# A minibinder against the N-terminal domain of a Gp4-like primase/helicase

Target sequence: MRLQKIKAAANGNWCSIYAHLAIDVPKRGKQGPCPLCGGVDRFHYDDLEGRGTWHCRKCDGQQAGDGFSLVASYYGVSFNGSLELVARAIGMEE

Starting binder sequence: DEAERFYRKLIEKYRHEPEVKELIREIKRAARENGEESPEAFVLIMKLMKLIYEKYGGEDPLAREAYREMQNSRARKARLKIILRIILSLQ

Structure prediction before any mutation:
Amino acid sequence: MRLQKIKAAANGNWCSIYAHLAIDVPKRGKQGPCPLCGGVDRFHYDDLEGRGTWHCRKCDGQQAGDGFSLVASYYGVSFNGSLELVARAIGMEE
Amino acid sequence: DEAERFYRKLIEKYRHEPEVKELIREIKRAARENGEESPEAFVLIMKLMKLIYEKYGGEDPLAREAYREMQNSRARKARLKIILRIILSLQ
């Protein structure tokens, strides 16, 4: 369905998606500033299985997740809001 | 209230620059479709703040401070809502 199509199209494209959504992440595999809490060298973007995965050792809220979770946390929006943002970023508009 | 005055000053200063004017138009359109908690409007606002910072932040402390305030996730959503309300109130 539409959710599964968005997930599939996003897979492997999270560096571009984050850039399109104005979310600055460190280079894949490197530690750096956390876009969620601002902490120095606390954030790691590892992109496991192309899912945009991340973790931050010091965030008070969610400390790890996939790309949709980072977008939702960054903007303070629901999971459905993150789906809409990602879909737009990859050209799947309605 | 102090945040509102701060961002209103910033927006009024730059609202007539061509690239800023276009982003403001896009923000208004996104908000009409989705209301006060429009995810699309929020992304466009971040792009607006980044644009102002990139073009004017070297010479304007207001532009620098505005973008820096958006980097704190505890304040970001509140600031996004304030900026959206300001933009929707422009004449």

The target was a *Ferrimonas* protein annotated as containing a bacteriophage T7-like DNA primase/helicase Gp4 N-terminal domain, and the sequence above may represent just one domain of it. The binder had 91 residues. All structures and binding outcomes here were computed, with no measured affinity behind them.

The site combined a largely hydrophobic helical face with neighbouring loops. In the starting model, the binder's helix 3 lay against target Leu21, Tyr75, Val77 and Leu85, and made polar contacts with target His20, Asp24 and Arg88. The binder's helix 5 met target Pro35, Leu36, Tyr74 and Gly76, and also reached target Asp60. Each variant was made from the best design so far and compared with it.

## Helix 3 and the target's helical face

The first variant, K47Q in helix 3, was a better predicted binder than the starting design. Binder Lys47 had formed a hydrogen bond to the backbone of target His20, and Gln47 preserved it, while binder Lys50 gained a contact with target Ala22. A backbone partner needs no formal charge, so a neutral amide may have supplied the bond at a lower cost in shed water. The edit was carried forward.

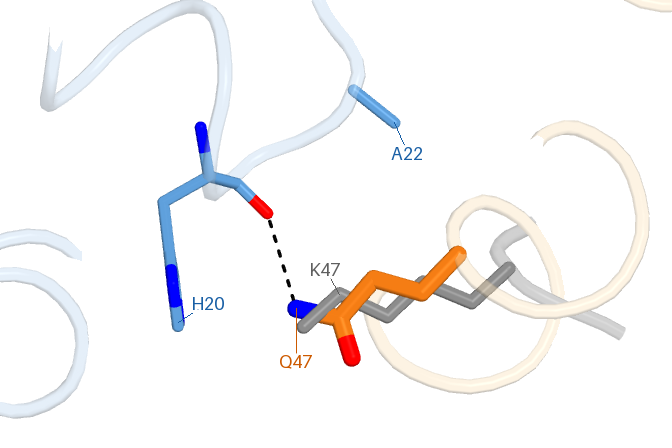
K47Q is shown beside target His20 and Ala22, with the old side chain in gray, the new one in orange and the target's residues in blue. The close-ups each come from a single predicted structure, whose polar contacts are dashed; a bond that most other predictions lack is treated as absent in the text.

With E40M, also in helix 3, the modelled interaction got weaker. Binder Glu40 had made a salt bridge with target Arg88, whereas Met40 lay against target Glu84, Leu85 and Arg88. The contact between binder Lys50 and target Ala22 also disappeared. Packing by a slender, flexible side chain apparently did not repay the loss of the charge pair, and Glu40 stayed.

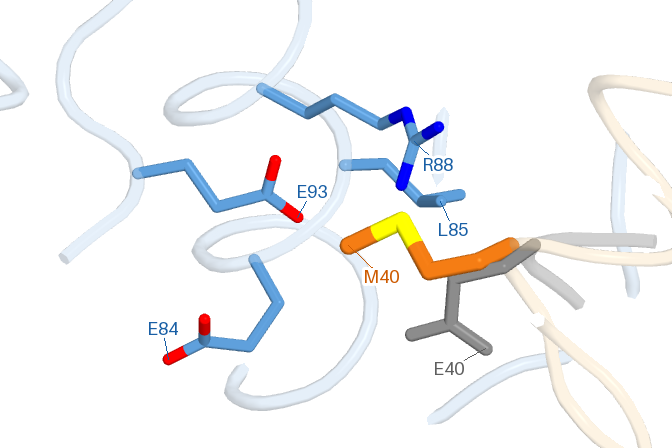
E40M is shown with target Glu84, Leu85, Arg88 and Glu93.

The next variant combined E17D, P39L, E40W and F42L, and the modelled interface improved. Binder Leu39 kept proline's contacts with target Val77 and Leu85 and added Gly81, whose lack of a side chain lets a neighbour approach closely. Binder Trp40 gave up the salt bridge but rested against target Leu21 and Arg88; a broad indole ring can suit both an aliphatic neighbour and the flat end of an arginine.

Binder Leu42 touched target Tyr75, as phenylalanine had, and loop position 17 had no persistent target contact in either form. Binder Lys50 lost its contact with target Ala22. Fuller hydrophobic coverage was a plausible reason for the gain, although no single edit could be credited. All four were carried forward.

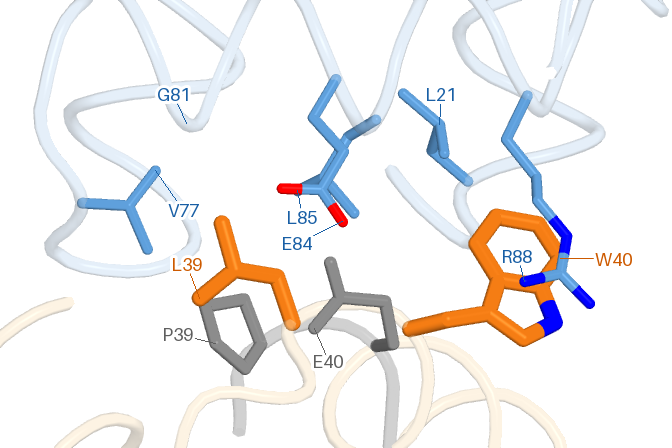
P39L and E40W are shown among target Leu21, Val77, Gly81, Glu84, Leu85 and Arg88.

## Contacts along helices 3, 4 and 5

V43Y, K50N, Y67N and S73E together gave a far poorer predicted binder. In the best design so far, binder Val43 sat among target Leu21, Tyr75 and Leu85. Binder Lys50 formed a salt bridge with target Asp24, Tyr67 in helix 4 hydrogen-bonded to that same aspartate, and binder Ser73 bonded to the backbone of target Leu36. The variant could not be placed reliably on the target, so its contacts were unknown. Crowding at position 43 or the loss of partners for Asp24 could have contributed. None of the edits was kept.

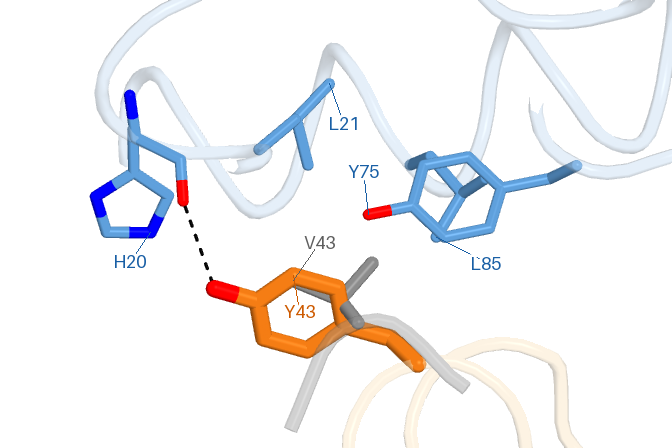
V43Y is shown with target His20, Leu21, Tyr75 and Leu85.

The modelled interface deteriorated sharply with L42Y, Q47Y, Y67H and R76K. Binder Tyr42 still touched target Tyr75, and Tyr47 gained contacts, bonding to the backbones of target Ala19 and His20 and leaning on His20 and Ala22. However, binder His67 lost the bond to target Asp24, and Val43 parted from target Leu85.

In helix 5, binder Arg76 had hydrogen-bonded to the backbones of target Pro35 and Tyr74, and to the Tyr74 side chain. Lys76 only rested against that tyrosine. Lysine has arginine's charge but lacks its wide array of hydrogen-bond donors, which may have mattered here. The whole set was discarded.

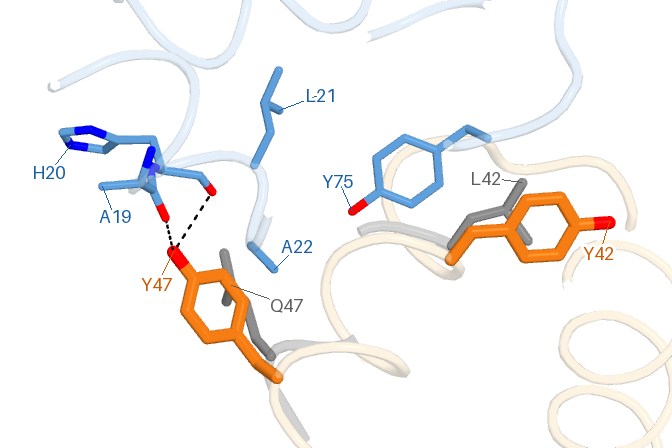
Q47Y and L42Y are shown with target Ala19, His20, Leu21, Ala22 and Tyr75.

Q47N alone had a negative predicted effect. Where binder Gln47 had bonded to the backbone of target His20, Asn47 merely grazed target His20 and Ala22. Asparagine carries the same amide on a chain shorter by one methylene. Since lysine and glutamine had both made the bond, reach was the likely problem, and Gln47 was retained.

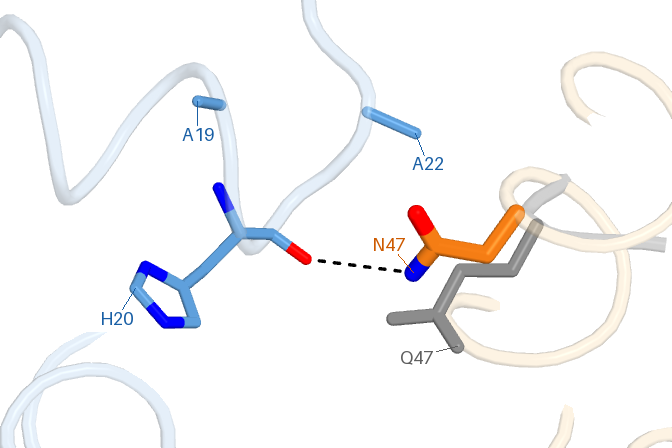
Q47N is shown next to target Ala19, His20 and Ala22.

Pairing L51H with S73A made the modelled interaction stronger. Position 51, in helix 3, had no lasting target contact before or after. In helix 5, binder Ala73 lost serine's side-chain bond to the backbone of target Leu36, but kept the bond between the two backbones and nestled against the leucine. Alanine favors helices and offers a small nonpolar surface, which may have suited this position, though a contribution from His51 could not be excluded. This variant became the best design so far.

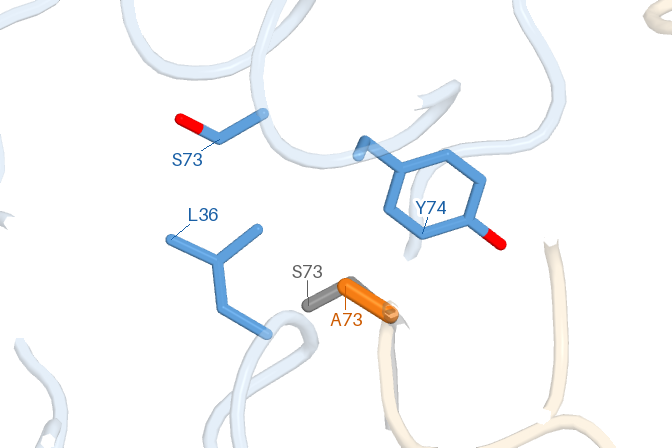
The binder's S73A edit is shown with target Leu36, Ser73 and Tyr74.

R74K, in helix 5, left the modelled interaction essentially unchanged. Binder Arg74 had paired with target Asp60 in the starting model, but by this stage it had no persistent partner on the target, and neither did Lys74. Exchanging one positive side chain for another apparently mattered little at an unengaged position. Arg74 remained.

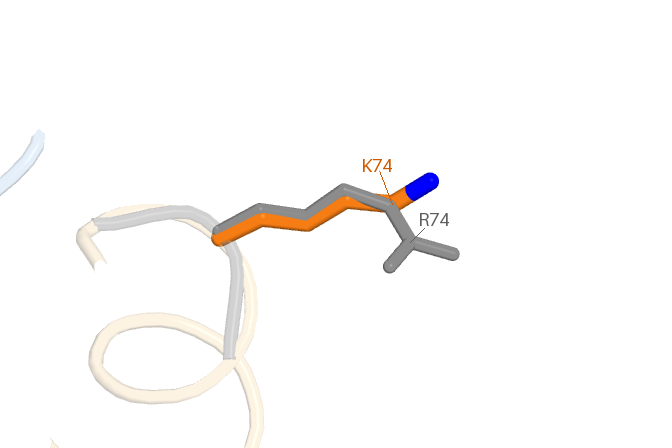
R74K is shown with no target residue near enough to be drawn.

For F6V with E54R, the predicted effect was about neutral. Position 6, in helix 1, made no regular contact with the target in either form. In helix 3, binder Arg54 formed a salt bridge with target Asp24, which Glu54 had not engaged. Binder Lys50 regained target Ala22, while Arg76 lost its bond to the side chain of target Tyr74. The new charge pair may have added little because Asp24 already had partners, or the changes may have offset each other. Neither edit was adopted.

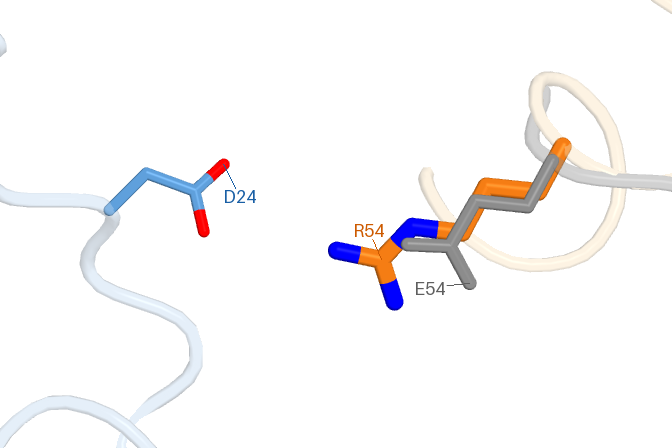
E54R is shown with target Asp24.

## Around target Leu21, Tyr74 and Tyr75

L39P and W40Y made the modelled interaction much weaker. The restored binder Pro39 touched target Val77 and Leu85 but not Gly81. Binder Tyr40 lay against target Leu85 and Arg88, giving up tryptophan's contact with Leu21.

Farther away, binder Asn72 left target Cys37, Ala73 lost its backbone bond with target Leu36, and Arg76 lost its bond to the side chain of target Tyr74. This suggested that smaller side chains at one end of the interface could alter the seating of the other. Leu39 and Trp40 were kept.

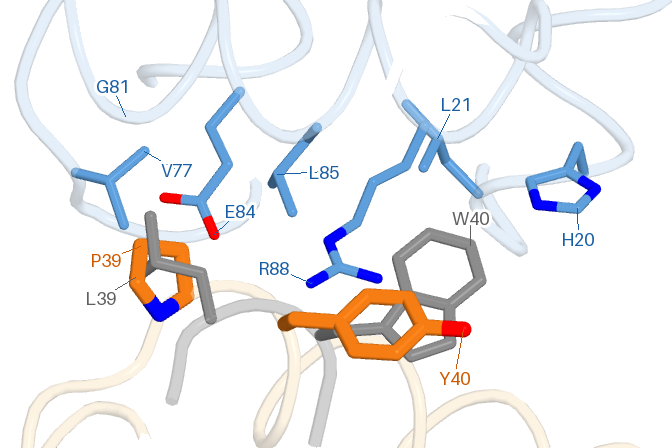
L39P and W40Y are shown with target His20, Leu21, Val77, Gly81, Glu84, Leu85 and Arg88.

The variant carrying L42W and R76F was a much poorer predicted binder. Despite its size, binder Trp42 only brushed target Tyr75, against which leucine had packed. Binder Phe76 met target Tyr74 and Tyr75 but could make none of arginine's side-chain hydrogen bonds. Binder Lys77 gained target Gly76, yet the Asn72 contact with target Cys37, the Ala73 backbone bond with target Leu36 and the Leu80 contact with target Tyr75 all vanished. Aromatic bulk seemed a poor substitute for the earlier fit, and both edits were dropped.

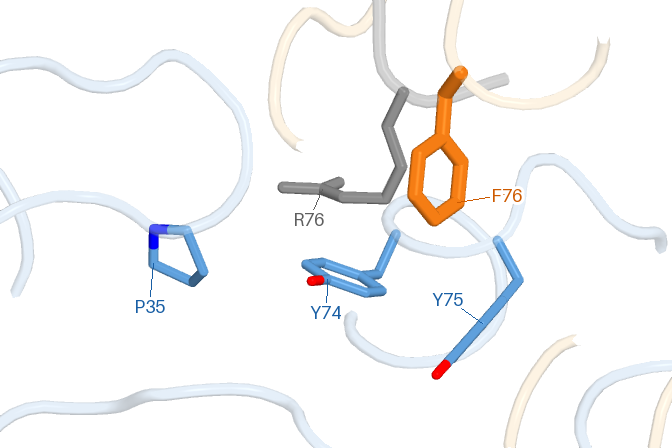
R76F is shown with target Pro35, Tyr74 and Tyr75.

Combining W40S, M46W, Y67H and R76I had a strongly negative predicted effect. The edits replaced binder Trp40 beside target Leu21 and Arg88, Met46 beside target Tyr74 and Tyr75, and the residues that bonded to target Asp24, Pro35 and Tyr74. No dependable arrangement of the complex emerged, so the damage could not be traced to any one position. The best design so far stood.

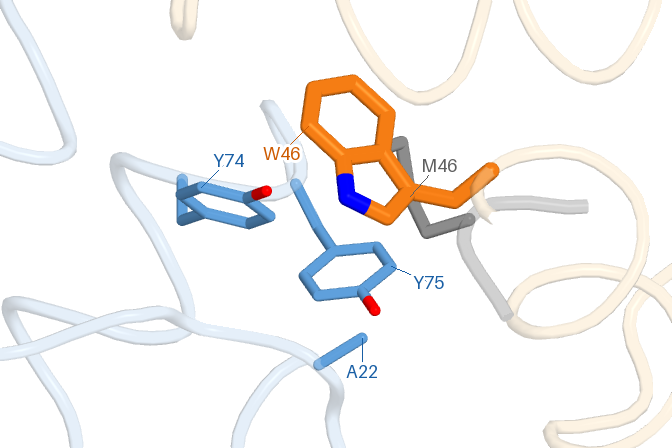
M46W is shown with target Ala22, Tyr74 and Tyr75.

With V43E and A73R, the modelled interface deteriorated greatly. Binder Glu43 hydrogen-bonded to target His20, formed a salt bridge with target Arg88 and still touched Leu21, but it lacked valine's contacts with target Tyr75 and Leu85. Binder Arg73 preserved alanine's contacts with target Leu36.

Binder Trp40 moved from target Leu21 to Glu84 and Leu85, and Lys50 picked up target Ala22. Meanwhile, binder Leu80 lost target Tyr75, and Arg76 lost its bond to the side chain of target Tyr74. Placing a carboxylate in a hydrophobic patch probably cost more than its new bonds returned, although the effect of Arg73 was not separated. Neither edit was retained.

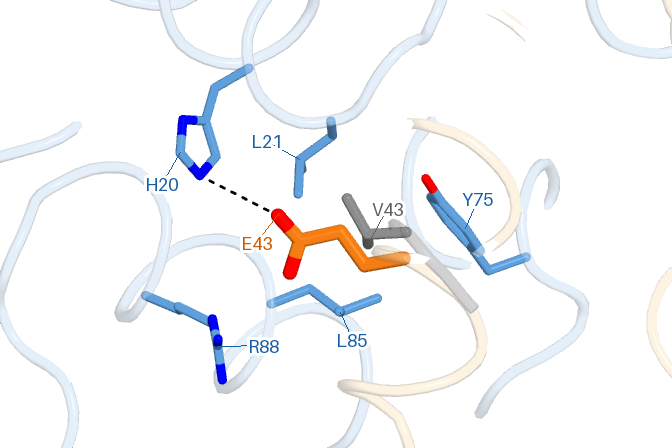
V43E is shown among target His20, Leu21, Tyr75, Leu85 and Arg88.

## Helix 4, the adjoining loop and the tyrosine contacts

E69M, in helix 4, had no appreciable predicted effect. Neither binder Glu69 nor Met69 held a contact with the target, which was consistent with the tolerance for a change from charged to nonpolar. The glutamate stayed.

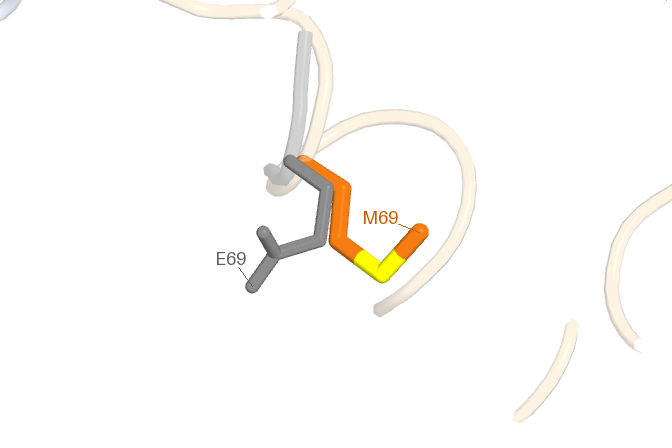
E69M is shown with no target residue within drawing range.

The modelled interaction became far weaker with L42F and N72W. Binder Phe42 touched target Tyr75 as leucine had, and Trp72, in the loop before helix 5, touched target Cys37 as asparagine had. The only contact lost was the bond from binder Arg76 to the side chain of target Tyr74, which had also disappeared in the roughly neutral F6V and E54R variant. The contacts therefore did not explain so large a decline. The edits were set aside.

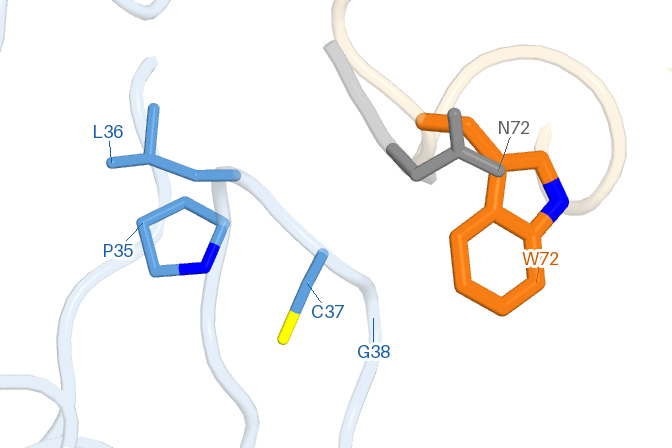
N72W is shown beside target Pro35, Leu36, Cys37 and Gly38.

M46L, a single edit in helix 3, produced a far poorer predicted binder. Binder Leu46 touched target Tyr74 and Tyr75, just as methionine had, but its neighbours shifted. Binder Trp40 lost target Leu21, Leu42 lost target Tyr75, and Val43 lost target Leu85. Unbranched methionine can mould itself to aromatic rings, whereas branched leucine may have held the helix slightly away from the surface. Met46 was preserved.

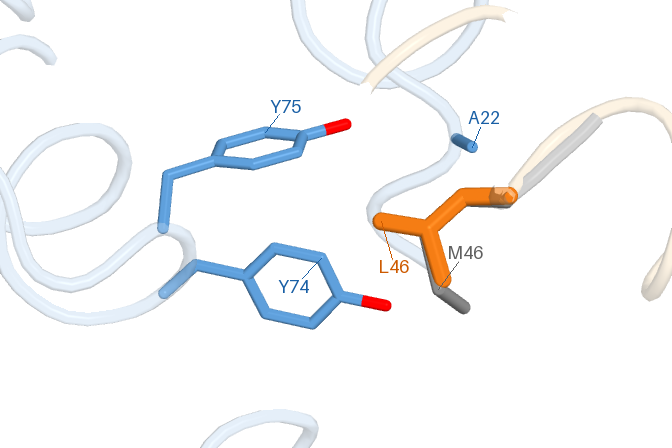
M46L is shown with target Ala22, Tyr74 and Tyr75.

For Q47A with L80R, the predicted effect was large and negative. Binder Ala47 could not reproduce glutamine's bond to target His20 and only skimmed target Ala22. In helix 5, binder Leu80 had rested on target Tyr75, but Arg80 found no stable partner. Binder Ala73 also stopped packing against target Leu36, and Arg76 lost its bond to the side chain of target Tyr74. Each edit removed a contact, so both may have contributed, and neither was carried forward.

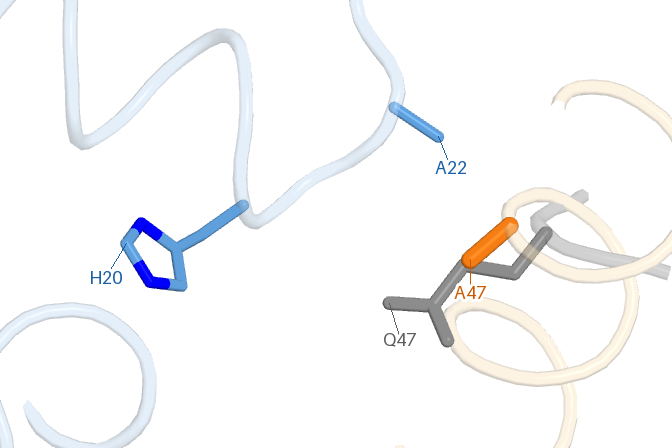
Q47A is shown with target His20 and Ala22.

N72V by itself caused the modelled interface to deteriorate severely. Binder Val72 lost asparagine's contact with target Cys37, and the binder settled in a different position. Binder Arg74 now bonded to the backbones of target Leu36 and Tyr74 and lay against that tyrosine. However, Trp40 left target Leu21, Leu42 left target Tyr75, and Ala73 lost its backbone bond with target Leu36. Asparagine readily adopts loop conformations that are difficult for β-branched valine, so it may have been shaping the approach to helix 5. Asn72 was kept.

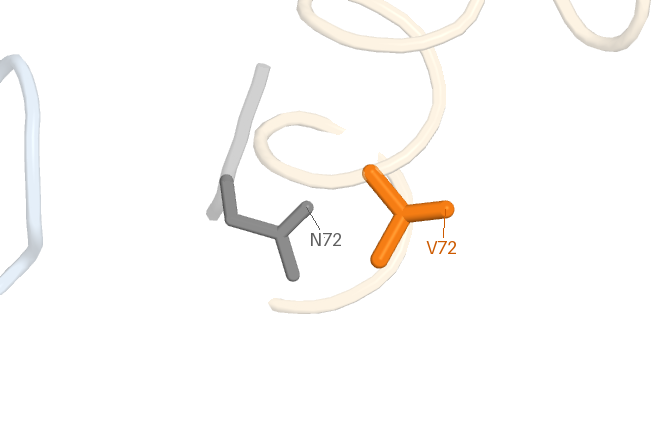
N72V is shown with the old binder superimposed on the new pose and no target residue close enough to draw.

## The resulting interface

The best design overall was the variant that introduced L51H and S73A, on top of K47Q, E17D, P39L, E40W and F42L. It was a far better predicted binder than the starting design, and its interface was modelled with confidence.

Final binder sequence: DEAERFYRKLIEKYRHDPEVKELIREIKRAARENGEESLWALVLIMQLMKHIYEKYGGEDPLAREAYREMQNARARKARLKIILRIILSLQ

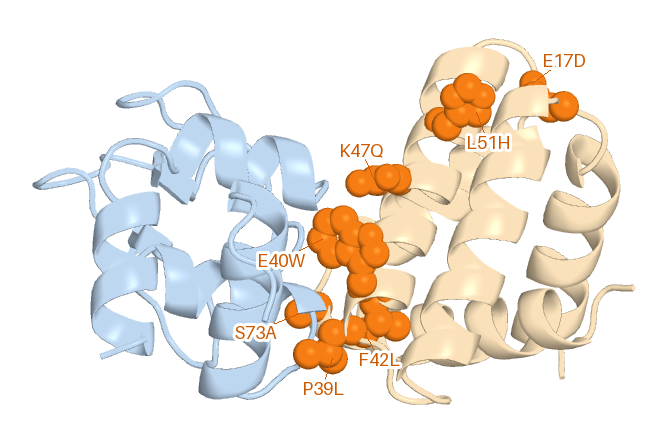
The whole final complex is shown with the target in pale blue, the binder in pale orange and the side chains that differ from the start as orange spheres.

## What this target wants from a binder

The predictions favored a closely fitted hydrophobic face on helix 3. Binder Leu39 covered target Val77, Gly81 and Leu85, and the broad ring of Trp40 spanned target Leu21 and Arg88. Compact Leu42 and Val43, flexible Met46 and helix 5's Leu80 gathered around target Tyr75. Among these, only Met46 was tested by a lone replacement, and even leucine was a poor substitute.

Around that face, the predictions favored polar groups with enough reach: binder Gln47 for the backbone of target His20, Lys50 and Tyr67 for target Asp24, and Arg76 for target Pro35 and Tyr74. Beside the target's Leu36 and Cys37, they favored Asn72 followed by a small Ala73. The evidence for positions 50, 67, 73 and 76 came only from combined edits.

The predictions argued against shortening position 47, branching at 46 or 72, and methionine in place of glutamate at 40. Less directly, they disfavored charge at 43 or 80, aromatic rings at 42 and any tested replacement of Arg76. Edits at binder positions 6, 54, 69 and 74 made little difference. Throughout, a new contact was no guarantee of stronger predicted binding, particularly when the surrounding fit was disturbed.